Q: What surface does this nanobody cover on its target, a RelE/StbE family mRNA interferase toxin from an unclassified Elusimicrobiota bacterium?

Target: MRRIEKTSVFTKDLEHLSENIQKEAWEVVSILRDNIFDKQLEIKKLEGYKKIWRVTIKKDYRLIYTFDKECIYLLRIKHRKDIYRTQIS

Starting nanobody: DVQLQASGGGSVQAGGSLRLSCVASQNIDDFHLLGWYRQVPGSQRERVALIIQQYTIYAGSVEGRFTISRDNAKNSIYLQMNNLKPEDSAVYYCRAEDDDAYWGQGTQVTVSS

Computed backbone of the complex, before any changes:
Amino acid sequence: MRRIEKTSVFTKDLEHLSENIQKEAWEVVSILRDNIFDKQLEIKKLEGYKKIWRVTIKKDYRLIYTFDKECIYLLRIKHRKDIYRTQIS
Amino acid sequence: DVQLQASGGGSVQAGGSLRLSCVASQNIDDFHLLGWYRQVPGSQRERVALIIQQYTIYAGSVEGRFTISRDNAKNSIYLQMNNLKPEDSAVYYCRAEDDDAYWGQGTQVTVSS
Repeated sequence: MRRIEKTSVFTKDLEHLSENIQKEAWEVVSILRDNIFDKQLEIKKLEGYKKIWRVTIKKDYRLIYTFDKECIYLLRIKHRKDIYRTQIS
Repeated sequence: DVQLQASGGGSVQAGGSLRLSCVASQNIDDFHLLGWYRQVPGSQRERVALIIQQYTIYAGSVEGRFTISRDNAKNSIYLQMNNLKPEDSAVYYCRAEDDDAYWGQGTQVTVSS
């Protein structure tokens, strides 16, 4: 299983979200640790970036991450309306 | 094929500063992950600081004291290390990664109390 690394910005992002969203975010991260390309998750690669991915957290939130063989790096988590500069369809 | 040359290590007293440099043989915009790691003898290499696109990640023990940066024109990555502590003593390695990971040869940092 990959280790989890977080930016300080991700930690701050997460703290501002409801506990329900935080819980769901960690459940999705747990699924990513088991299978980085789990087909039940809504995963997309961000256009214009190398190896940057997003995954949907409950309908309206997006968790932005990258990974290597050993780690998943959690970069941001934001409402879909707030992620316009890093959001790719 | 990718060469990384690390430099800037040395000996310093606690509270001092050092700046590490790492020069890549190709454009560092080619890599999605750039960073610095460190290793003391008998331990695993540990992450110190990373750049992933515009985002940075720091080990908790160095946050607020160390700053990672890049200069694309010089194909270089830097680590500014301030308020150094004896526990920061290690060999510091730069890393660049796209599909494969590439490592510099290391530069020794020694902090005396």

A: It covers strands bearing target Thr66, Tyr73, Leu75 and Arg76, and loops bearing Lys50, Lys51 and Asp68. Numbering is sequential along each chain, with no antibody scheme. All structures and binding outcomes here are predicted, not measured.

Q: Binder His32 in CDR1 rests against target Lys50 and Lys51, Gln53 in CDR2 touches target Tyr49 and Ile52, and Glu97 in CDR3 sits near target Asp68. Is H32Y+Q53E+E97A enhancing, neutral or detrimental?

A: Neutral, as predicted, so the parent sequence stays. Tyr32 and Glu53 hydrogen-bond to the backbones of target Phe67 and Lys50, and Ala97 removes a like-charge pairing. The contacts don't explain why no gain follows.

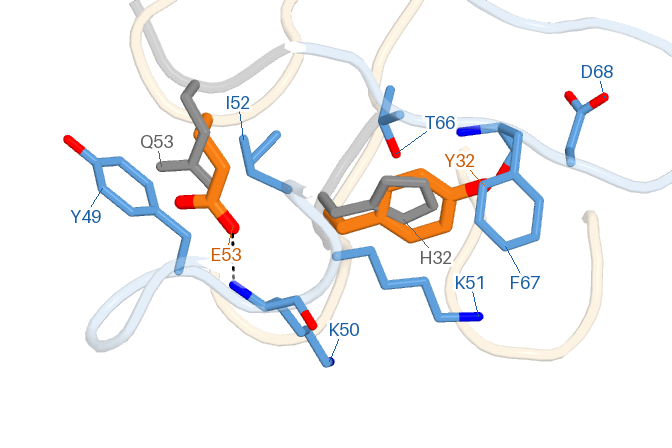
H32Y+Q53E, with old side chains gray, new ones orange and target residues, including Lys50 and Phe67, blue. Throughout, dashed lines are the polar contacts of just the one model drawn; a bond that most other predictions lack is treated as absent in the text.

Q: Binder Leu33 lies against target Tyr73. Does H32Y+L33I bind better or worse?

A: Better, by prediction, and it becomes the parent sequence. Tyr32 adds target Thr66 and the Phe67 backbone bond, Ile33 keeps target Tyr73, and binder Gln54 bonds to the backbone of target Gln87. CDR1 may fit more closely, though neither mutation is isolated.

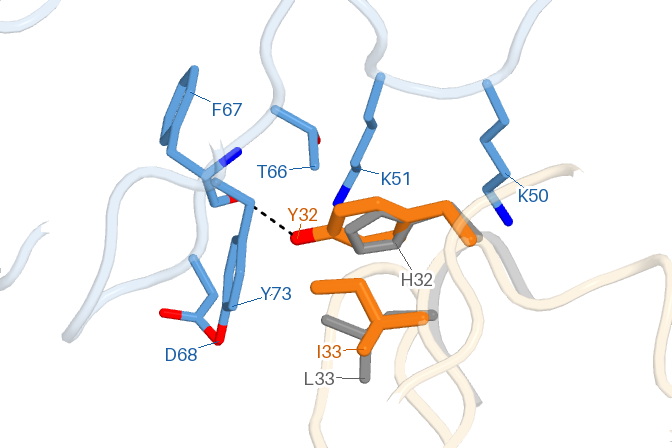
H32Y+L33I beside target Thr66, Phe67 and Tyr73.

Q: Binder Ile57 in CDR2 covers target Lys6, Thr7 and Tyr73, while Glu97 still faces target Asp68. How does binding shift with I57S+E97Q?

A: Sharply downward in the prediction, with no reliable placement of the binder. Small, polar serine may give up needed packing.

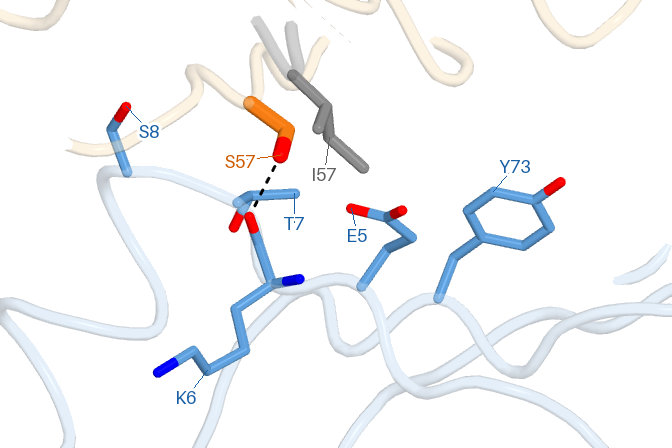
I57S near target Lys6, Thr7 and Tyr73.

Q: Binder Ile33 touches target Tyr73, and Asp99 in CDR3 forms a salt bridge with target Lys51. Where does I33V+D99I land relative to the parent sequence?

A: Far below it, with no convincing modelled complex. Losing the charge pair, shortening residue 33, or both could be responsible.

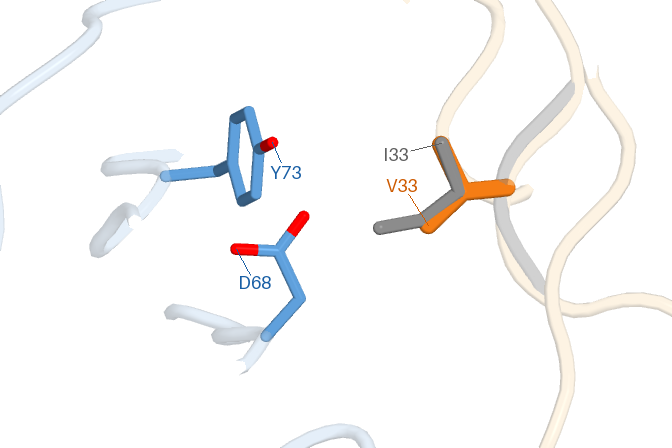
I33V laid onto the parent's pose, beside target Asp68 and Tyr73.

Q: Binder Asp30 makes a backbone hydrogen bond with target Lys50, and binder Ile52 lies on target Thr66, Tyr73 and Leu75. How would you classify D30R+I52T+I57T, which also alters Ile57?

A: Strongly detrimental, as computed, and the pose is uncertain. Threonines may be too polar for these strands, and arginine may repel the target's lysines.

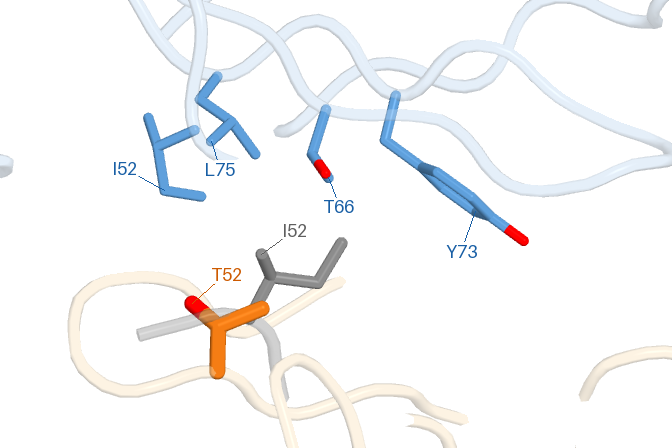
I52T laid onto the parent's pose, near target Thr66, Tyr73 and Leu75.

Q: I33V+D98E+D99H alters the contact with target Tyr73 and two links to target Lys51, Asp98's backbone bond and Asp99's salt bridge. Better or worse?

A: Predicted binding is far worse, without a dependable pose. As in the earlier Val33 mutant, the acid at 99 goes too, so the causes remain entangled.

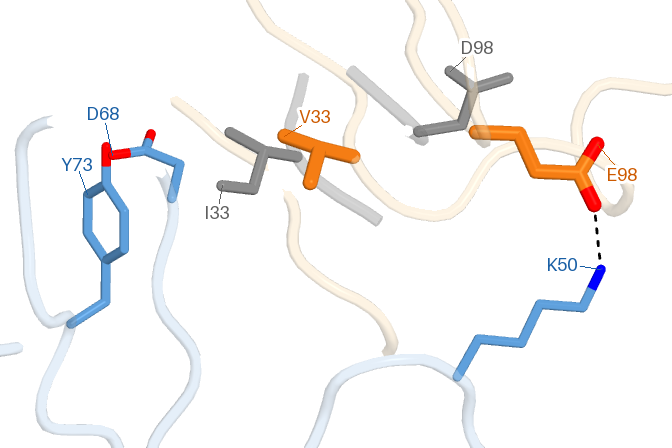
D98E+I33V with target Lys50, Asp68 and Tyr73.

Q: Binder Tyr55 in CDR2 touches target Thr7, Val9, Arg76 and Ile88, and hydrogen-bonds to Arg76 and the Gln87 backbone. Binder Ile28 has no steady contact, and Asp98 bonds to target Lys51. Does I28L+Y55W+D98E shift binding?

A: Upward, by prediction, making this the parent sequence. Trp55 spreads over target Tyr49, Leu75, Arg76, Ile88 and Ser89, bonding to the Ser89 backbone. Leu28 still lacks a partner and Glu98 keeps the backbone bond. The larger ring plausibly buries more surface, though its effect isn't isolated.

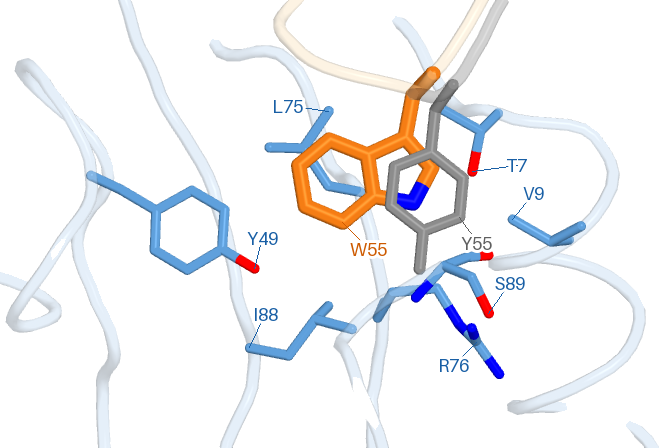
Y55W among target Tyr49, Leu75, Arg76, Ile88 and Ser89.

Q: Binder Tyr32 contacts target Lys50, Lys51, Thr66 and Phe67, and Asp99 pairs with target Lys51. Where does Y32N+D99T land?

A: Below the parent sequence, as modelled. Asn32 keeps target Lys51 and bonds to Thr66 but loses Lys50 and Phe67. Thr99 only grazes target Lys51, and binder Glu98 takes over the salt bridge, apparently without making up the losses.

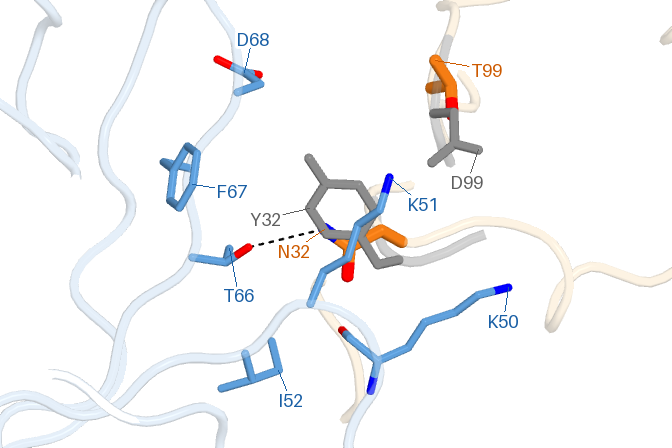
Y32N+D99T near target Lys51, Thr66 and Phe67.

Q: Binder Leu50 in CDR2 leans on target Tyr73, and Glu98 has its backbone bond with target Lys51. What is the effect of L50E+E98P?

A: Strongly detrimental in the prediction, with no trustworthy pose. Burying an acid against the ring is probably costly, and proline may distort CDR3.

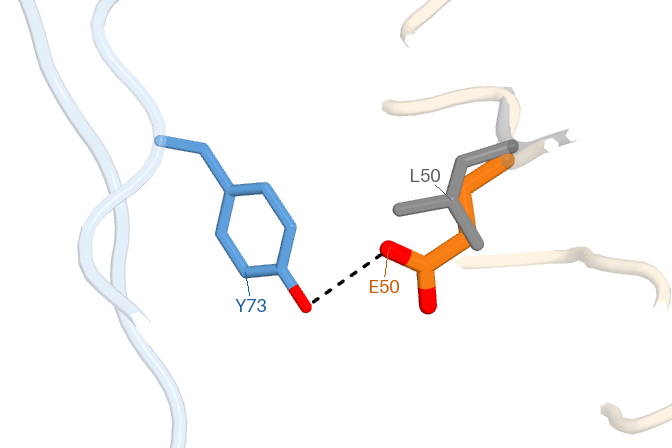
L50E beside target Tyr73.

Q: I'm weighing an order for Y32W+E98D, which changes the residues bonded to target Phe67 and Lys51. Better or worse?

A: Expected binding drops steeply, and no clear pose emerges. Tryptophan lacks tyrosine's hydroxyl and may be too bulky here, but shortening residue 98 could also matter.

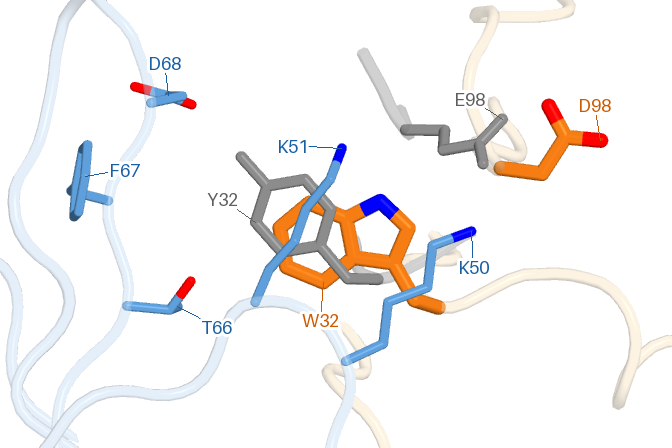
Y32W+E98D near target Lys50, Lys51 and Phe67.

Q: Binder Trp55 reaches from target Tyr49 to Ser89, Glu98 holds target Lys51, and Ala101 has no steady partner. How does binding shift with W55Y+E98D+A101V?

A: Far downward, as computed. Tyr55 gains target Thr7 but loses Tyr49 and Ser89, Asp98 hardly reaches target Lys51, and Val101 stays out of contact. Undoing two adopted mutations probably contributes, though valine might also disturb CDR3.

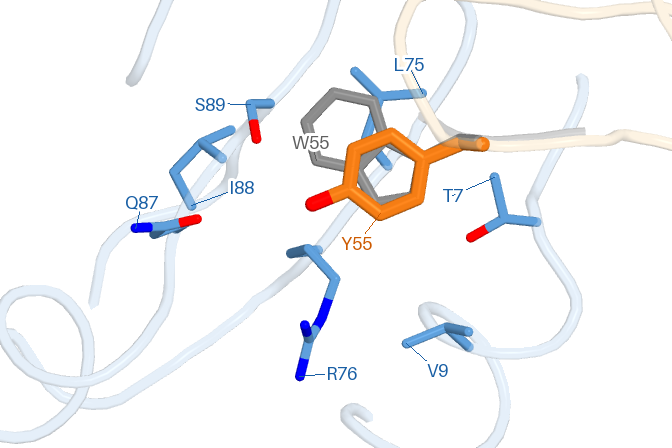
W55Y among target Thr7, Leu75, Arg76 and Ile88.

Q: Binder Phe31 brushes target Lys50, Ile33 now touches target Asp68 and Tyr73, and Ile57 covers target Lys6, Thr7 and Tyr73. Where does F31L+I33P+I57V land?

A: On par in the prediction, so the parent sequence stays. Leu31 loses contact, Pro33 keeps target Tyr73, and Val57 keeps only target Thr7. The bond to target Phe67 and Asp99's salt bridge disappear, perhaps offset by new backbone bonds from binder Asp30 and Tyr32 to target Lys51.

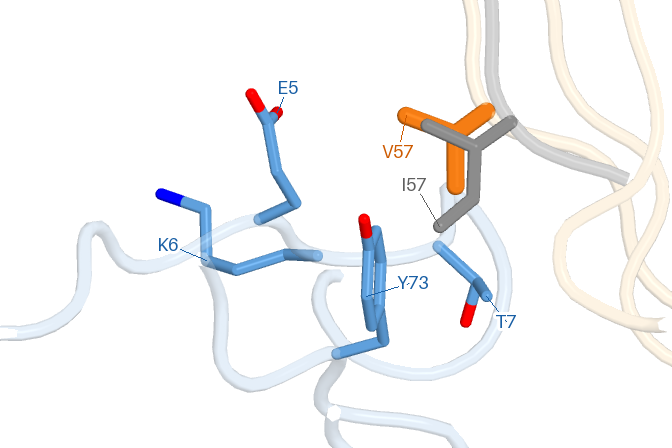
I57V near target Lys6, Thr7 and Tyr73.

Q: Y32F+W55Y+E98D changes the residues bonded to target Phe67, Ser89 and Lys51. Enhancing, neutral or detrimental?

A: Strongly detrimental, by prediction, with the binder's placement unresolved. Phenylalanine lacks the bonding hydroxyl, but the other two mutations also appear in an earlier steep loss and may suffice.

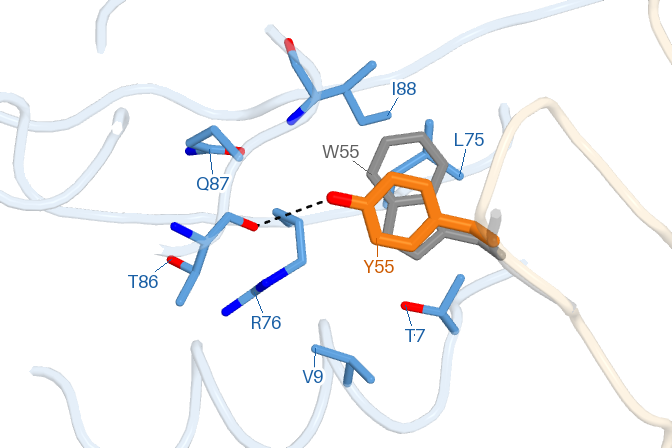
W55Y beside target Leu75, Arg76 and Ile88.

Q: I33K+W55Y alters the packing against target Asp68 and Tyr73, and around target Leu75. Does it bind better or worse?

A: Far worse, as modelled. Lys33 pairs with target Asp68, but binder Arg95 loses its own bridge there, and Tyr32 loses its bond to target Phe67. Tyr55 touches only target Thr7, Leu75 and Arg76. The lysine may merely displace an existing partner while the smaller ring covers less.

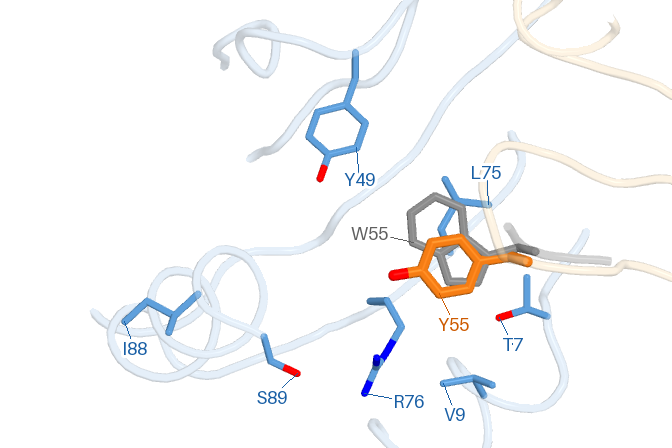
W55Y with target Thr7, Leu75, Arg76 and Ser89.

Q: Binder Asp30 now only skims target Lys50, and Glu97 remains near target Asp68. How does binding shift, if at all, with D30S+E97N?

A: Predicted binding shifts upward, and this becomes the parent sequence. Ser30 makes a backbone hydrogen bond with target Lys50, and Asn97 bonds to target Asp68. Trading repulsion for a hydrogen bond likely helps, though either mutation could supply the gain.

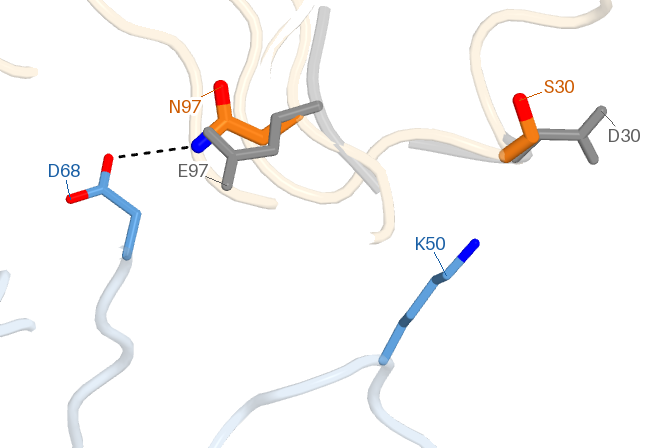
D30S+E97N beside target Lys50 and Asp68.

Q: Binder Tyr32 now contacts target Lys50, Lys51 and Phe67, and Trp55 covers target Leu75, Arg76 and Ile88. Where does Y32Q+W55E land?

A: Far below the parent sequence, as computed. Gln32 bonds to target Thr66 and Phe67 but loses Lys50, while Glu55 touches only target Thr7 and Val9. Polar side chains seem a poor substitute for the rings' packing.

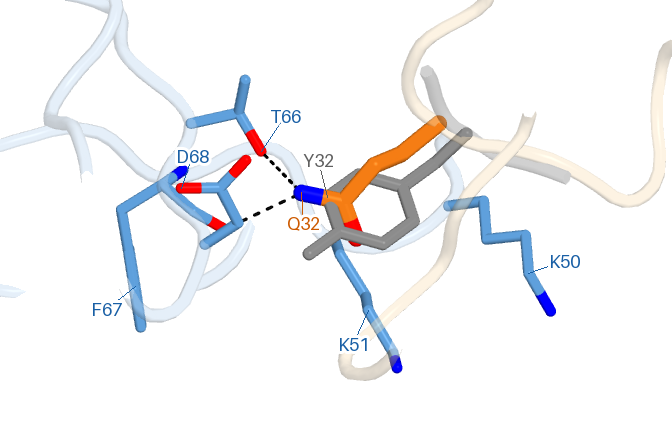
Y32Q near target Lys51, Thr66 and Phe67.

Q: Binder Arg95 in CDR3 bridges target Asp68 and Glu70, while binder Phe31 and Tyr32 lie by target Lys50. How would you classify F31L+Y32R+R95K?

A: Detrimental, by prediction. Leu31 and Lys95 make no steady contact. Arg32 bonds to target Thr66 and Phe67 but puts positive charge beside Lys51. That repulsion and the lost bridges probably outweigh a new bridge from binder Glu98 to target Lys51.

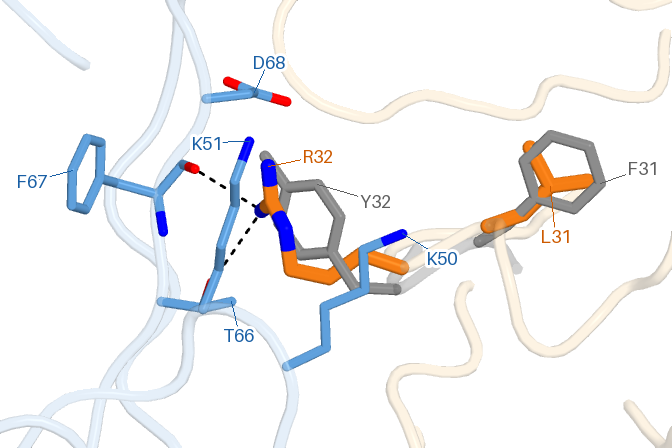
Y32R+F31L near target Lys50, Lys51 and Thr66.

Q: Which design comes out best overall?

A: The one carrying I28L+D30S+H32Y+L33I+Y55W+E97N+D98E, predicted to bind far better than the start, with a confidently modelled interface.

Its sequence: DVQLQASGGGSVQAGGSLRLSCVASQNLDSFYILGWYRQVPGSQRERVALIIQQWTIYAGSVEGRFTISRDNAKNSIYLQMNNLKPEDSAVYYCRANEDDAYWGQGTQVTVSS

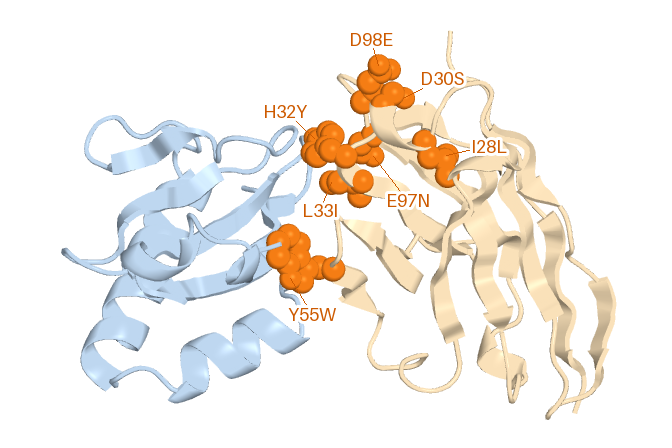
The final complex, with the target pale blue, the binder pale orange and side chains that differ from the start as orange spheres.

Q: What does this target want from a binder?

A: The predictions favor two aromatic anchors: Tyr32 against target Lys50, Lys51 and the Phe67 backbone, and Trp55 over target Leu75, Arg76 and Ile88. They favor nonpolar side chains at binder 33, 50, 52 and 57 around target Tyr73. In CDR3 they favor matching the target's charges, with Arg95 and neutral Asn97 facing target Asp68, Glu98 and Asp99 by target Lys51, and Asp100 by target Lys69.

They disfavor polar or charged replacements around target Tyr73, replacing either anchor, and removing the acid at binder 99. Every mutant combines several mutations, so these preferences for single positions remain inferences.